# Side-chain changes in a nanobody against a Rap1a immunity protein domain

The site on this Rap1a immunity protein domain-containing protein from Pseudooceanicola mixes nonpolar, polar and charged side chains across helices and loops. A binder has to cover the nonpolar surface without stranding the neighboring charges away from water or a partner. All structures and binding effects described here were computed and have not been confirmed by experiment.

Target sequence: MCLRYGICGALLTAALALPASAGSRVYAGDEAAALRCAAEFSYSAHVLSRQGLMSDHHRQVATKTTYYLLEHHVSGSFEDKLGAYEGVLAGMPLDDPDRVRASVLRMAECEKRFLQQRP

Starting nanobody (VHH): QVQLQESGGGLVQAGGSLRLSCAASGSIPSDGITGWYRQAPGKQRELLASIASGGGTLYADSVKDRFTISRDNAKNTVYLQINSLKPEDTAVYYCNSLVRGRGFSVDEYWGQGTQVTVSS

The two are predicted to dock like this:
């Protein structure tokens, strides 16, 4: 059901209310930004598609974009990346209607920063 | 350049209805999300409803029983039907369009607003 890096709130434990990077790697700079963007694409795919505000095509591309960012813009072990990513994702509200415009705008900023011109 | 123009506001008695229009000039917004917002004096602008180009909609809980968003692609226009109006619905109503470009890029447009005044 859950993608390796996708939104999976049901599998997040109460321990993920704490910083996911506790006792492991803390990311900064461009890598921290890539982690936030990976979480944003996963979050946006869930929230917007549930509301019918994102096509299935865009949902699939957003999910692949999460994988791309974690693979190519975040260093470290799978466990380090997953822990940091899940920590960022856990802080995102799922039912905030004001998040729709914010999510669209943040995906656009992430596109500009990391994804460059794509055909 | 896209420009958005709201119309259809005015003075209406409580319990009445209005249909607000958000007309886009220039290119047709074929891919994106259009939303209606309102702002009363001294309050933050709040989202009321959104409609995606594919037809999906979202409503704020406060208005979902009374407001309906729809679109007419031939007229390049998004509508907000506002029913059972109450004095607390008095505000300037704005439309917002988020027009998708390549990938996830987007351009954002706001209209100038249309006043809705609901008398008791």
């Amino acid at each position: 059901m859950c993608l390796r890096y996708g939104i999976c709130g049901a599998l997040l434990t109460a321990a993920l209310a704490l910083p996911a990077s506790a006792g492991s790697r803390v990311y900064a700079g461009d890598e921290a930004a890539a982690l936030r963007c990976a979480a944003e694409f996963s979050y946006s795919a869930h929230v917007l598609s549930r509301q019918g505000l994102m096509s299935d095509h865009h949902r699939q591309v957003a999910t692949k974009t999460t994988y791309y960012l974690l693979e190519h813009h975040v260093s470290g072990s799978f466990e380090d990346k997953l822990g940091a990513y899940e920590g960022v994702l856990a802080g995102m509200p799922l039912d905030d209607p004001d998040r729709v415009r914010a999510s669209v705008l943040r995906m656009a900023e992430c596109e500009k920063r990391f994804l460059q011109q794509r055909p | 350049q896209v420009q958005l123009q709201e119309s259809g506001g005015g003075l209406v008695q409580a319990g009445g209805s209005l249909r607000l229009s958000c007309a886009a000039s220039g290119s047709i917004p074929s891919d994106g999300i259009t939303g209606w917002y309102r702002q009363a004096p001294g309050k933050q602008r709040e989202l009321l409803a959104s409609i995606a180009s594919g037809g999906g909609t979202l409503y704020a809980d406060s208005v979902k029983d009374r407001f309906t968003i729809s679109r007419d692609n031939a007229k390049n226009t998004v509508y907000l039907q506002i029913n059972s109006l109450k004095p607390e619905d008095t505000a300037v109503y704005y439309c917002n369009s988020l027009v998708r470009g390549r990938g996830f890029s987007v351009d954002e447009y706001w209209g100038q607003g249309t006043q809705v005044t609901v008398s008791s």

Residues are numbered sequentially along each chain, without an antibody numbering scheme. Each step changed the nanobody and was compared with the parent sequence, the best design up to that point.

## Step 1: F104N+E108I

F104N+E108I, both in CDR3, gave a large predicted loss. In the parent sequence, binder F104 lay against target F41, V61, A62, M107 and E111, and binder E108 formed a salt bridge with target R101. The variant could not be placed reliably. Losing either the large nonpolar ring or the charge pair could have been responsible.

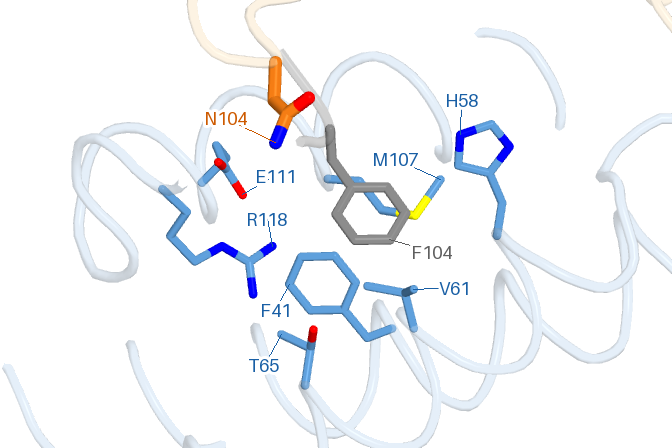
F104N overlaid on the parent pose near target F41, V61, M107 and E111, with the old side chain gray, the new one orange and target residues blue. Throughout, dashed lines are the polar contacts of just the one model drawn; only those that persist from model to model count as bonds in the text.

## Step 2: D31T

Predicted affinity was far lower with D31T in CDR1. Binder D31 had only grazed target H58, while threonine kept no consistent contact, and framework W110 lost its contact with target R101. Such a light original contact did not explain the size of the effect.

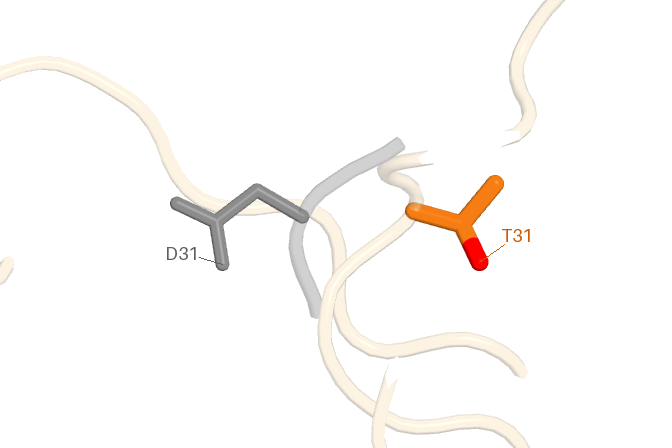
D31T with the old binder overlaid on the new pose, where no target residue is close enough to be drawn.

## Step 3: N96E+F104I

The CDR3 pair N96E+F104I was predicted to bind far worse. Binder N96 had been at the margin of target R101, and no dependable pose emerged to show whether glutamate could pair with it. Isoleucine may have covered the nonpolar patch less well than F104, but the two effects were not separated.

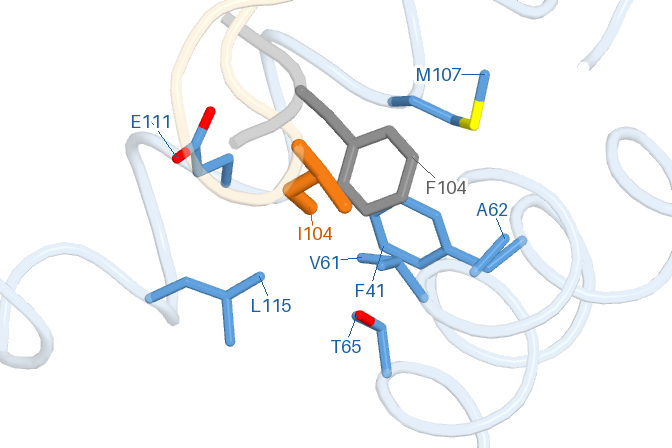
F104I with target F41, V61, A62, M107 and E111.

## Step 4: D31N+I33V

A large predicted loss followed D31N+I33V in CDR1. Binder D31 had lightly contacted target H58, and binder I33 had skimmed target L53, V100 and V104. Removing a charge and a methyl group was chemically modest, yet the binding mode became uncertain.

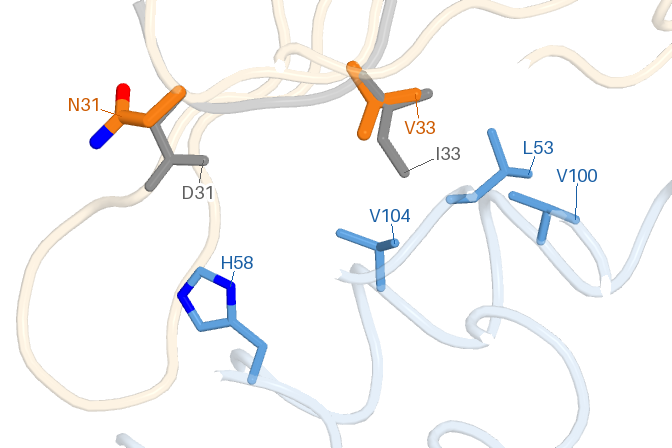
D31N+I33V overlaid on the parent pose with target L53, H58, V100 and V104.

## Step 5: I33F

I33F lowered predicted affinity. The phenylalanine rested firmly against target L53 and V104, which isoleucine had only brushed. Added contact therefore did not account for the result, and the rigid ring may have suited the space less well than a branched aliphatic chain.

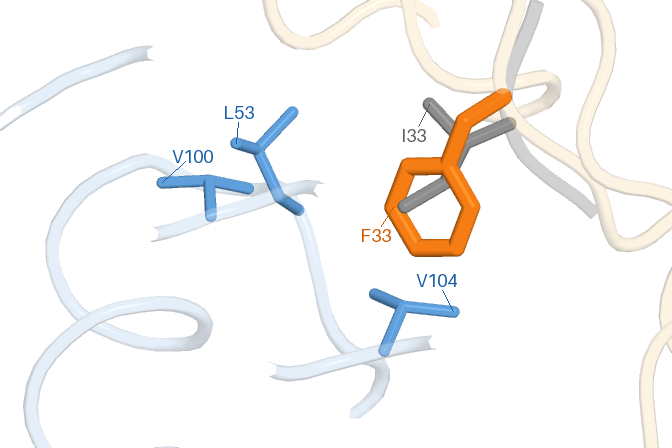
I33F with target L53, V100 and V104.

## Step 6: A52H+S105N

A52H+S105N produced a predicted gain and became the parent sequence. In CDR2, binder H52 retained alanine's contact with target L53. In CDR3, binder N105 remained peripheral, extending serine's light contact with target A108 and E111 to K112 and Q116. The larger polar side chains may have covered the rim of the site better, although neither was tested alone.

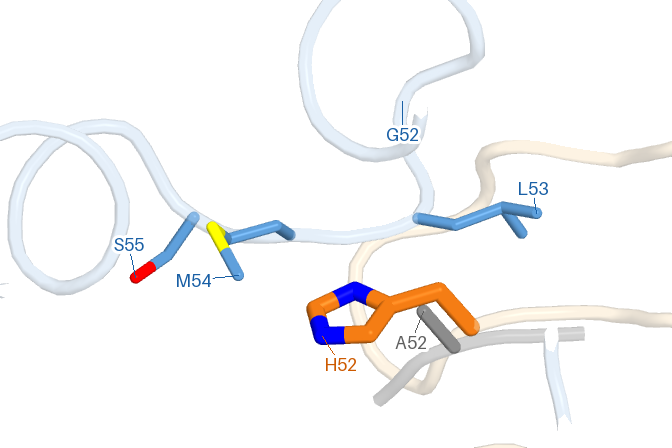
A52H with target G52, L53, M54 and S55.

## Step 7: I33T+R102S

With I33T+R102S, predicted affinity fell sharply. Binder I33 had bordered target L53, V100 and V104, and binder R102 in CDR3 had been loosely near target E111. The variant had no well-defined pose. A hydroxyl in the nonpolar surroundings of position 33 was a plausible cost, as was the loss of arginine.

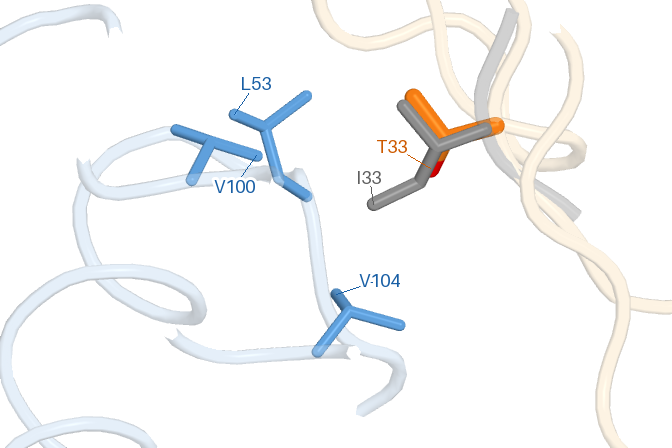
I33T overlaid on the parent pose with target L53, V100 and V104.

## Step 8: R102N+G103S

R102N+G103S in CDR3 was predicted to bind better and was carried forward. The old residues had made only glancing contacts, R102 with target E111 and G103 with target H58 and E111. Binder N102 and S103 now formed backbone hydrogen bonds to target H57 and H58, respectively.

Binder G101 also gained a backbone hydrogen bond to target H58, and binder H52 reached target M54, while binder D31 lost a hydrogen bond to target H58. The pair probably helped the CDR3 main chain settle against the histidines.

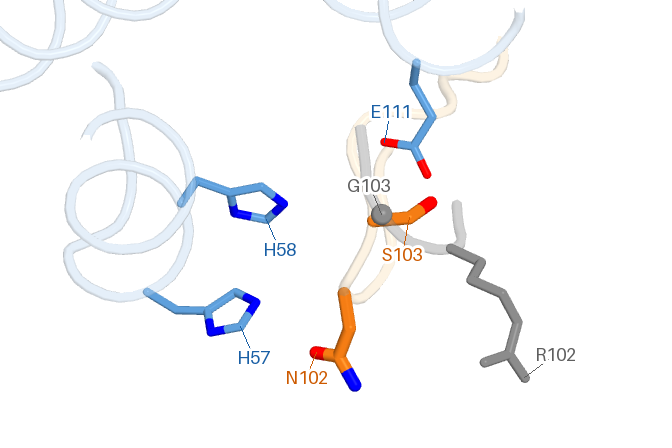
R102N+G103S with target H57, H58 and E111.

## Step 9: G56D+L98Y

G56D+L98Y brought a large predicted loss. Binder G56 in CDR2 had skirted target Q51, G52 and L53, while binder L98 in CDR3 had sat against target R101 and V104. No reliable complex was obtained. Both replacements added bulk, so crowding at either position was possible.

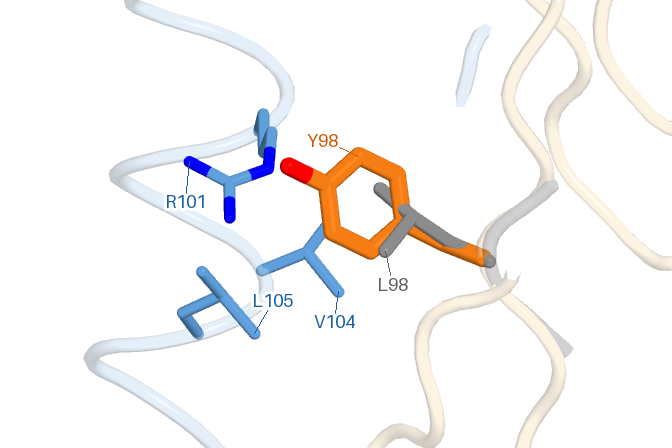
L98Y overlaid on the parent pose with target R101, V104 and L105.

## Step 10: D31G+L98A

Predicted binding was much weaker for D31G+L98A. Binder D31 had been resting against target H58, and binder L98 against target R101 and V104. Truncating both left the pose unresolved. Together with step 9, this was consistent with a need for a medium-sized nonpolar residue at binder position 98, though both steps included a second change.

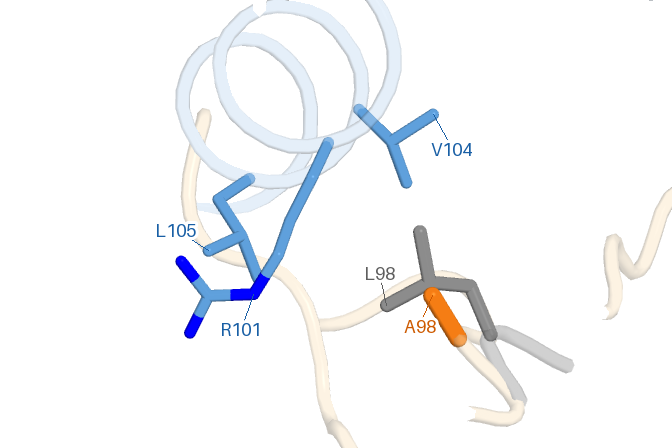
L98A overlaid on the parent pose with target R101, V104 and L105.

## Step 11: H52A+N102R

Restoring starting residues with H52A+N102R gave lower predicted affinity. Binder H52 had spanned target G52 through S55, whereas alanine contacted only L53. Binder R102 kept the backbone hydrogen bond to target H57 and added one to H58. Binder R100 lost its packing against target H58 but hydrogen-bonded to the backbone of L53, and CDR1 gained contacts. Reduced coverage of the target loop may have outweighed these additions.

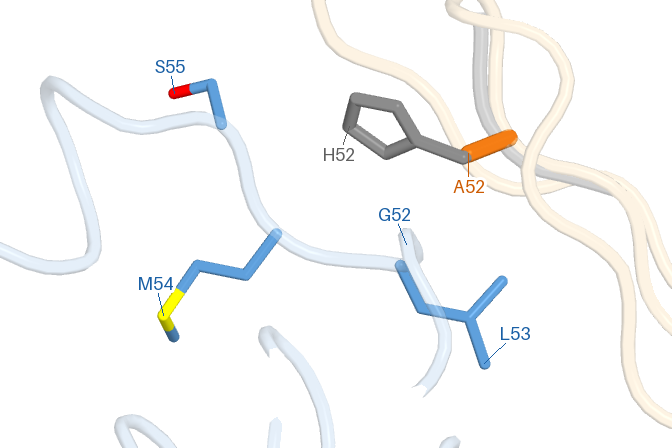
H52A with target G52, L53, M54 and S55.

## Step 12: N102R+N105S

N102R+N105S was predicted to bind worse. Binder R102 again made backbone hydrogen bonds to target H57 and H58, and S105 replaced asparagine's packing against target E111 with a backbone hydrogen bond. Binder D31 and S103 also gained hydrogen bonds, so the contacts offered no clear explanation. The change shared with step 11 suggested, without isolating it, a preference for asparagine at binder position 102.

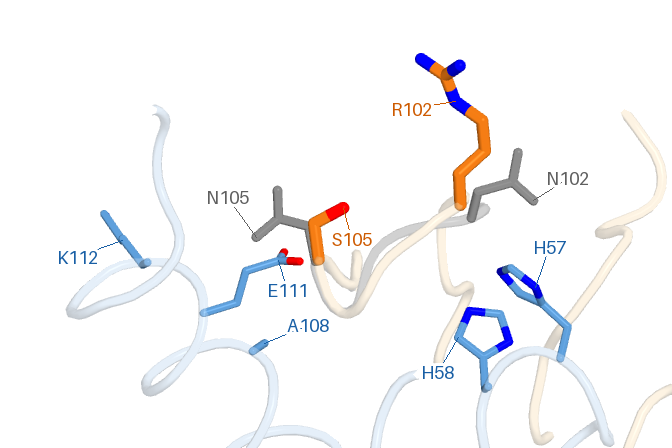
N102R+N105S with target H57, H58, A108, E111 and K112.

## Step 13: R100F

R100F in CDR3 raised predicted affinity and was adopted into the parent sequence. Arginine had lain against target H58, and phenylalanine kept that contact while also reaching target V104. Binder D31 gained hydrogen bonds to target S55 and H58, and binder I33 closed against target L53, although binder F104 lost a backbone hydrogen bond to target E111. A neutral ring probably suited the space between histidine and valine better than a flexible cation.

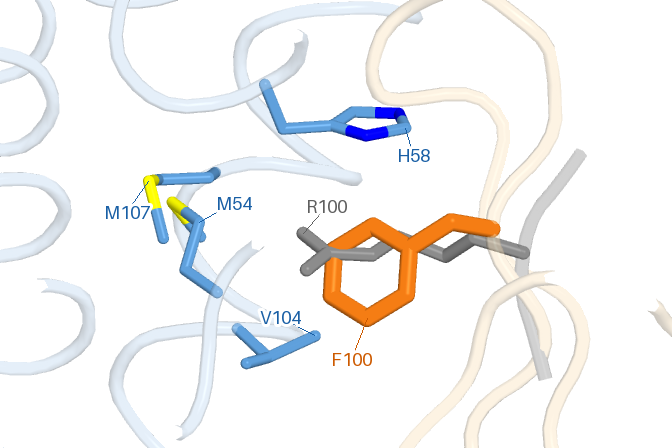
R100F with target M54, H58, V104 and M107.

## Step 14: S103E+F104I

S103E+F104I resulted in a predicted loss. Binder E103 kept the backbone hydrogen bond to target H58 and exchanged serine's hydrogen bond to target E111 for a salt bridge with R118. Binder I104 retained target F41, H58, V61 and M107 but lost M54, A62 and E111. Binder I33 and framework Y37 also disengaged from target V100 and D98, respectively. The new charge pair apparently did not offset the smaller contact surface.

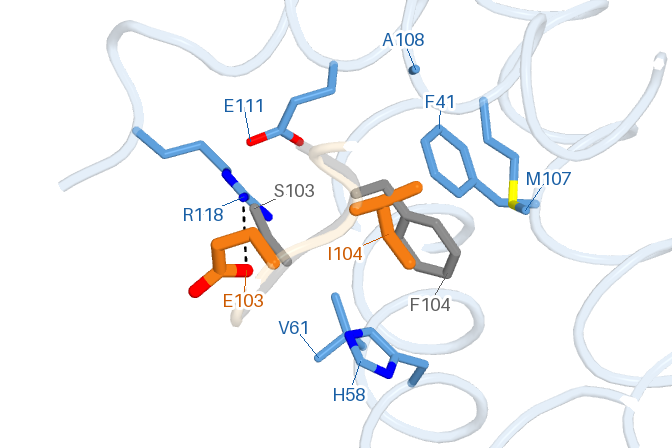
S103E+F104I with target F41, H58, V61, M107, E111 and R118.

## Step 15: E108D

E108D left predicted affinity essentially unchanged, and the parent sequence was retained. The shorter aspartate preserved the salt bridge with target R101 and added contact with target L105. Either acidic side chain appeared able to serve this position.

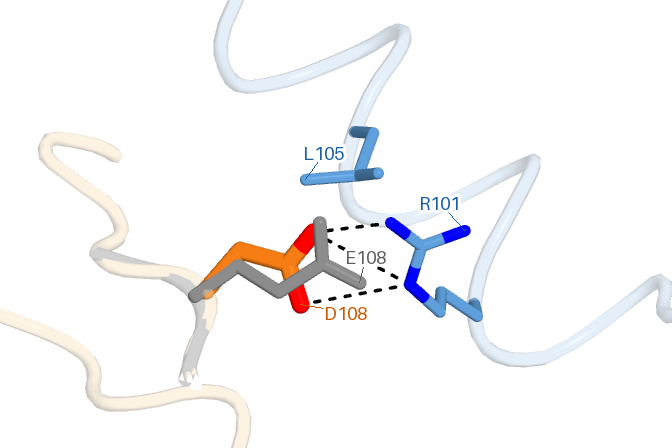
E108D with target R101 and L105.

## Step 16: S103R+F104L

S103R+F104L gave neither a clear predicted gain nor a loss and was not carried forward. Binder R103 kept the backbone hydrogen bond to target H58, formed a salt bridge with E111, hydrogen-bonded to T65 and lay along V61 and L115, but approached the like-charged target R118. Binder L104 held most of phenylalanine's contacts, losing target M54 and M107. Gains and costs may have cancelled, so an aromatic ring at binder position 104 was not essential in this combination.

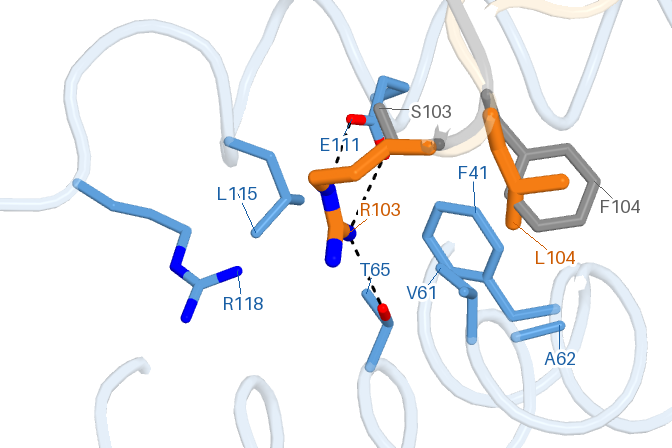
S103R+F104L with target F41, V61, A62, T65, E111, L115 and R118.

## Step 17: H52F+F100E

Predicted affinity was much lower for H52F+F100E. Binder E100 kept no lasting contact where phenylalanine had covered target H58 and V104. The pose shifted, with binder position 52 moving from target L53, M54 and S55 to L48, L53 and V104, and binder D31 losing its hydrogen bonds. Binder I33 and Y37 formed new ones to target R101. A carboxylate beside nonpolar surface was a likely cost, but H52F may also have contributed.

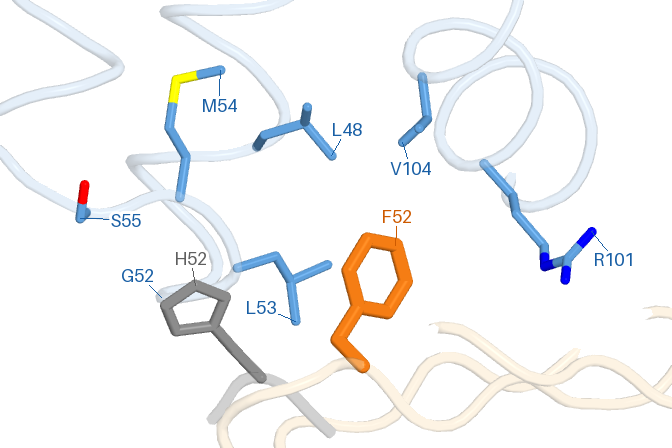
H52F with target L48, L53, M54, S55 and V104.

## Final design

The best design was the step 13 variant, carrying A52H+R100F+R102N+G103S+S105N. It was predicted to bind far better than the starting nanobody, with a confidently modelled interface.

Final sequence: QVQLQESGGGLVQAGGSLRLSCAASGSIPSDGITGWYRQAPGKQRELLASIHSGGGTLYADSVKDRFTISRDNAKNTVYLQINSLKPEDTAVYYCNSLVFGNSFNVDEYWGQGTQVTVSS

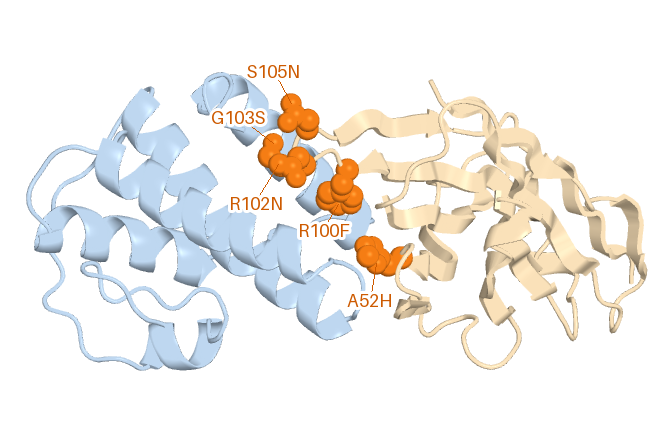
The final complex, with the target pale blue, the binder pale orange and side chains that differ from the start shown as orange spheres.

## What the predictions favor at this site

The predictions favored a nonpolar CDR3 core: binder F104 over target F41, V61, A62 and M107, F100 between target H58 and V104, and L98 and V106 against target V104. R100F was the only gain traced to one change. Leucine was tolerated at binder position 104 alongside R103.

Around that core, the favored design used the main chain of binder G101, N102 and S103 to hydrogen-bond with target H57 and H58, with N105 at the rim. An acid at binder position 108 paired with target R101. Binder I33, H52 and L58 gathered around target L53, D31 hydrogen-bonded to target S55 and H58, and framework Y37 and W110 met target D98 and R101, respectively.

The predictions argued against replacing binder D31 or I33, since every variant doing so fared worse, even though both began with light contacts. Resizing L98, placing asparagine or isoleucine at binder position 104, an acid at 100 or a return to arginine at 102 also appeared unfavorable, although these were tested only in pairs. Extra hydrogen bonds or salt bridges did not reliably raise predicted affinity.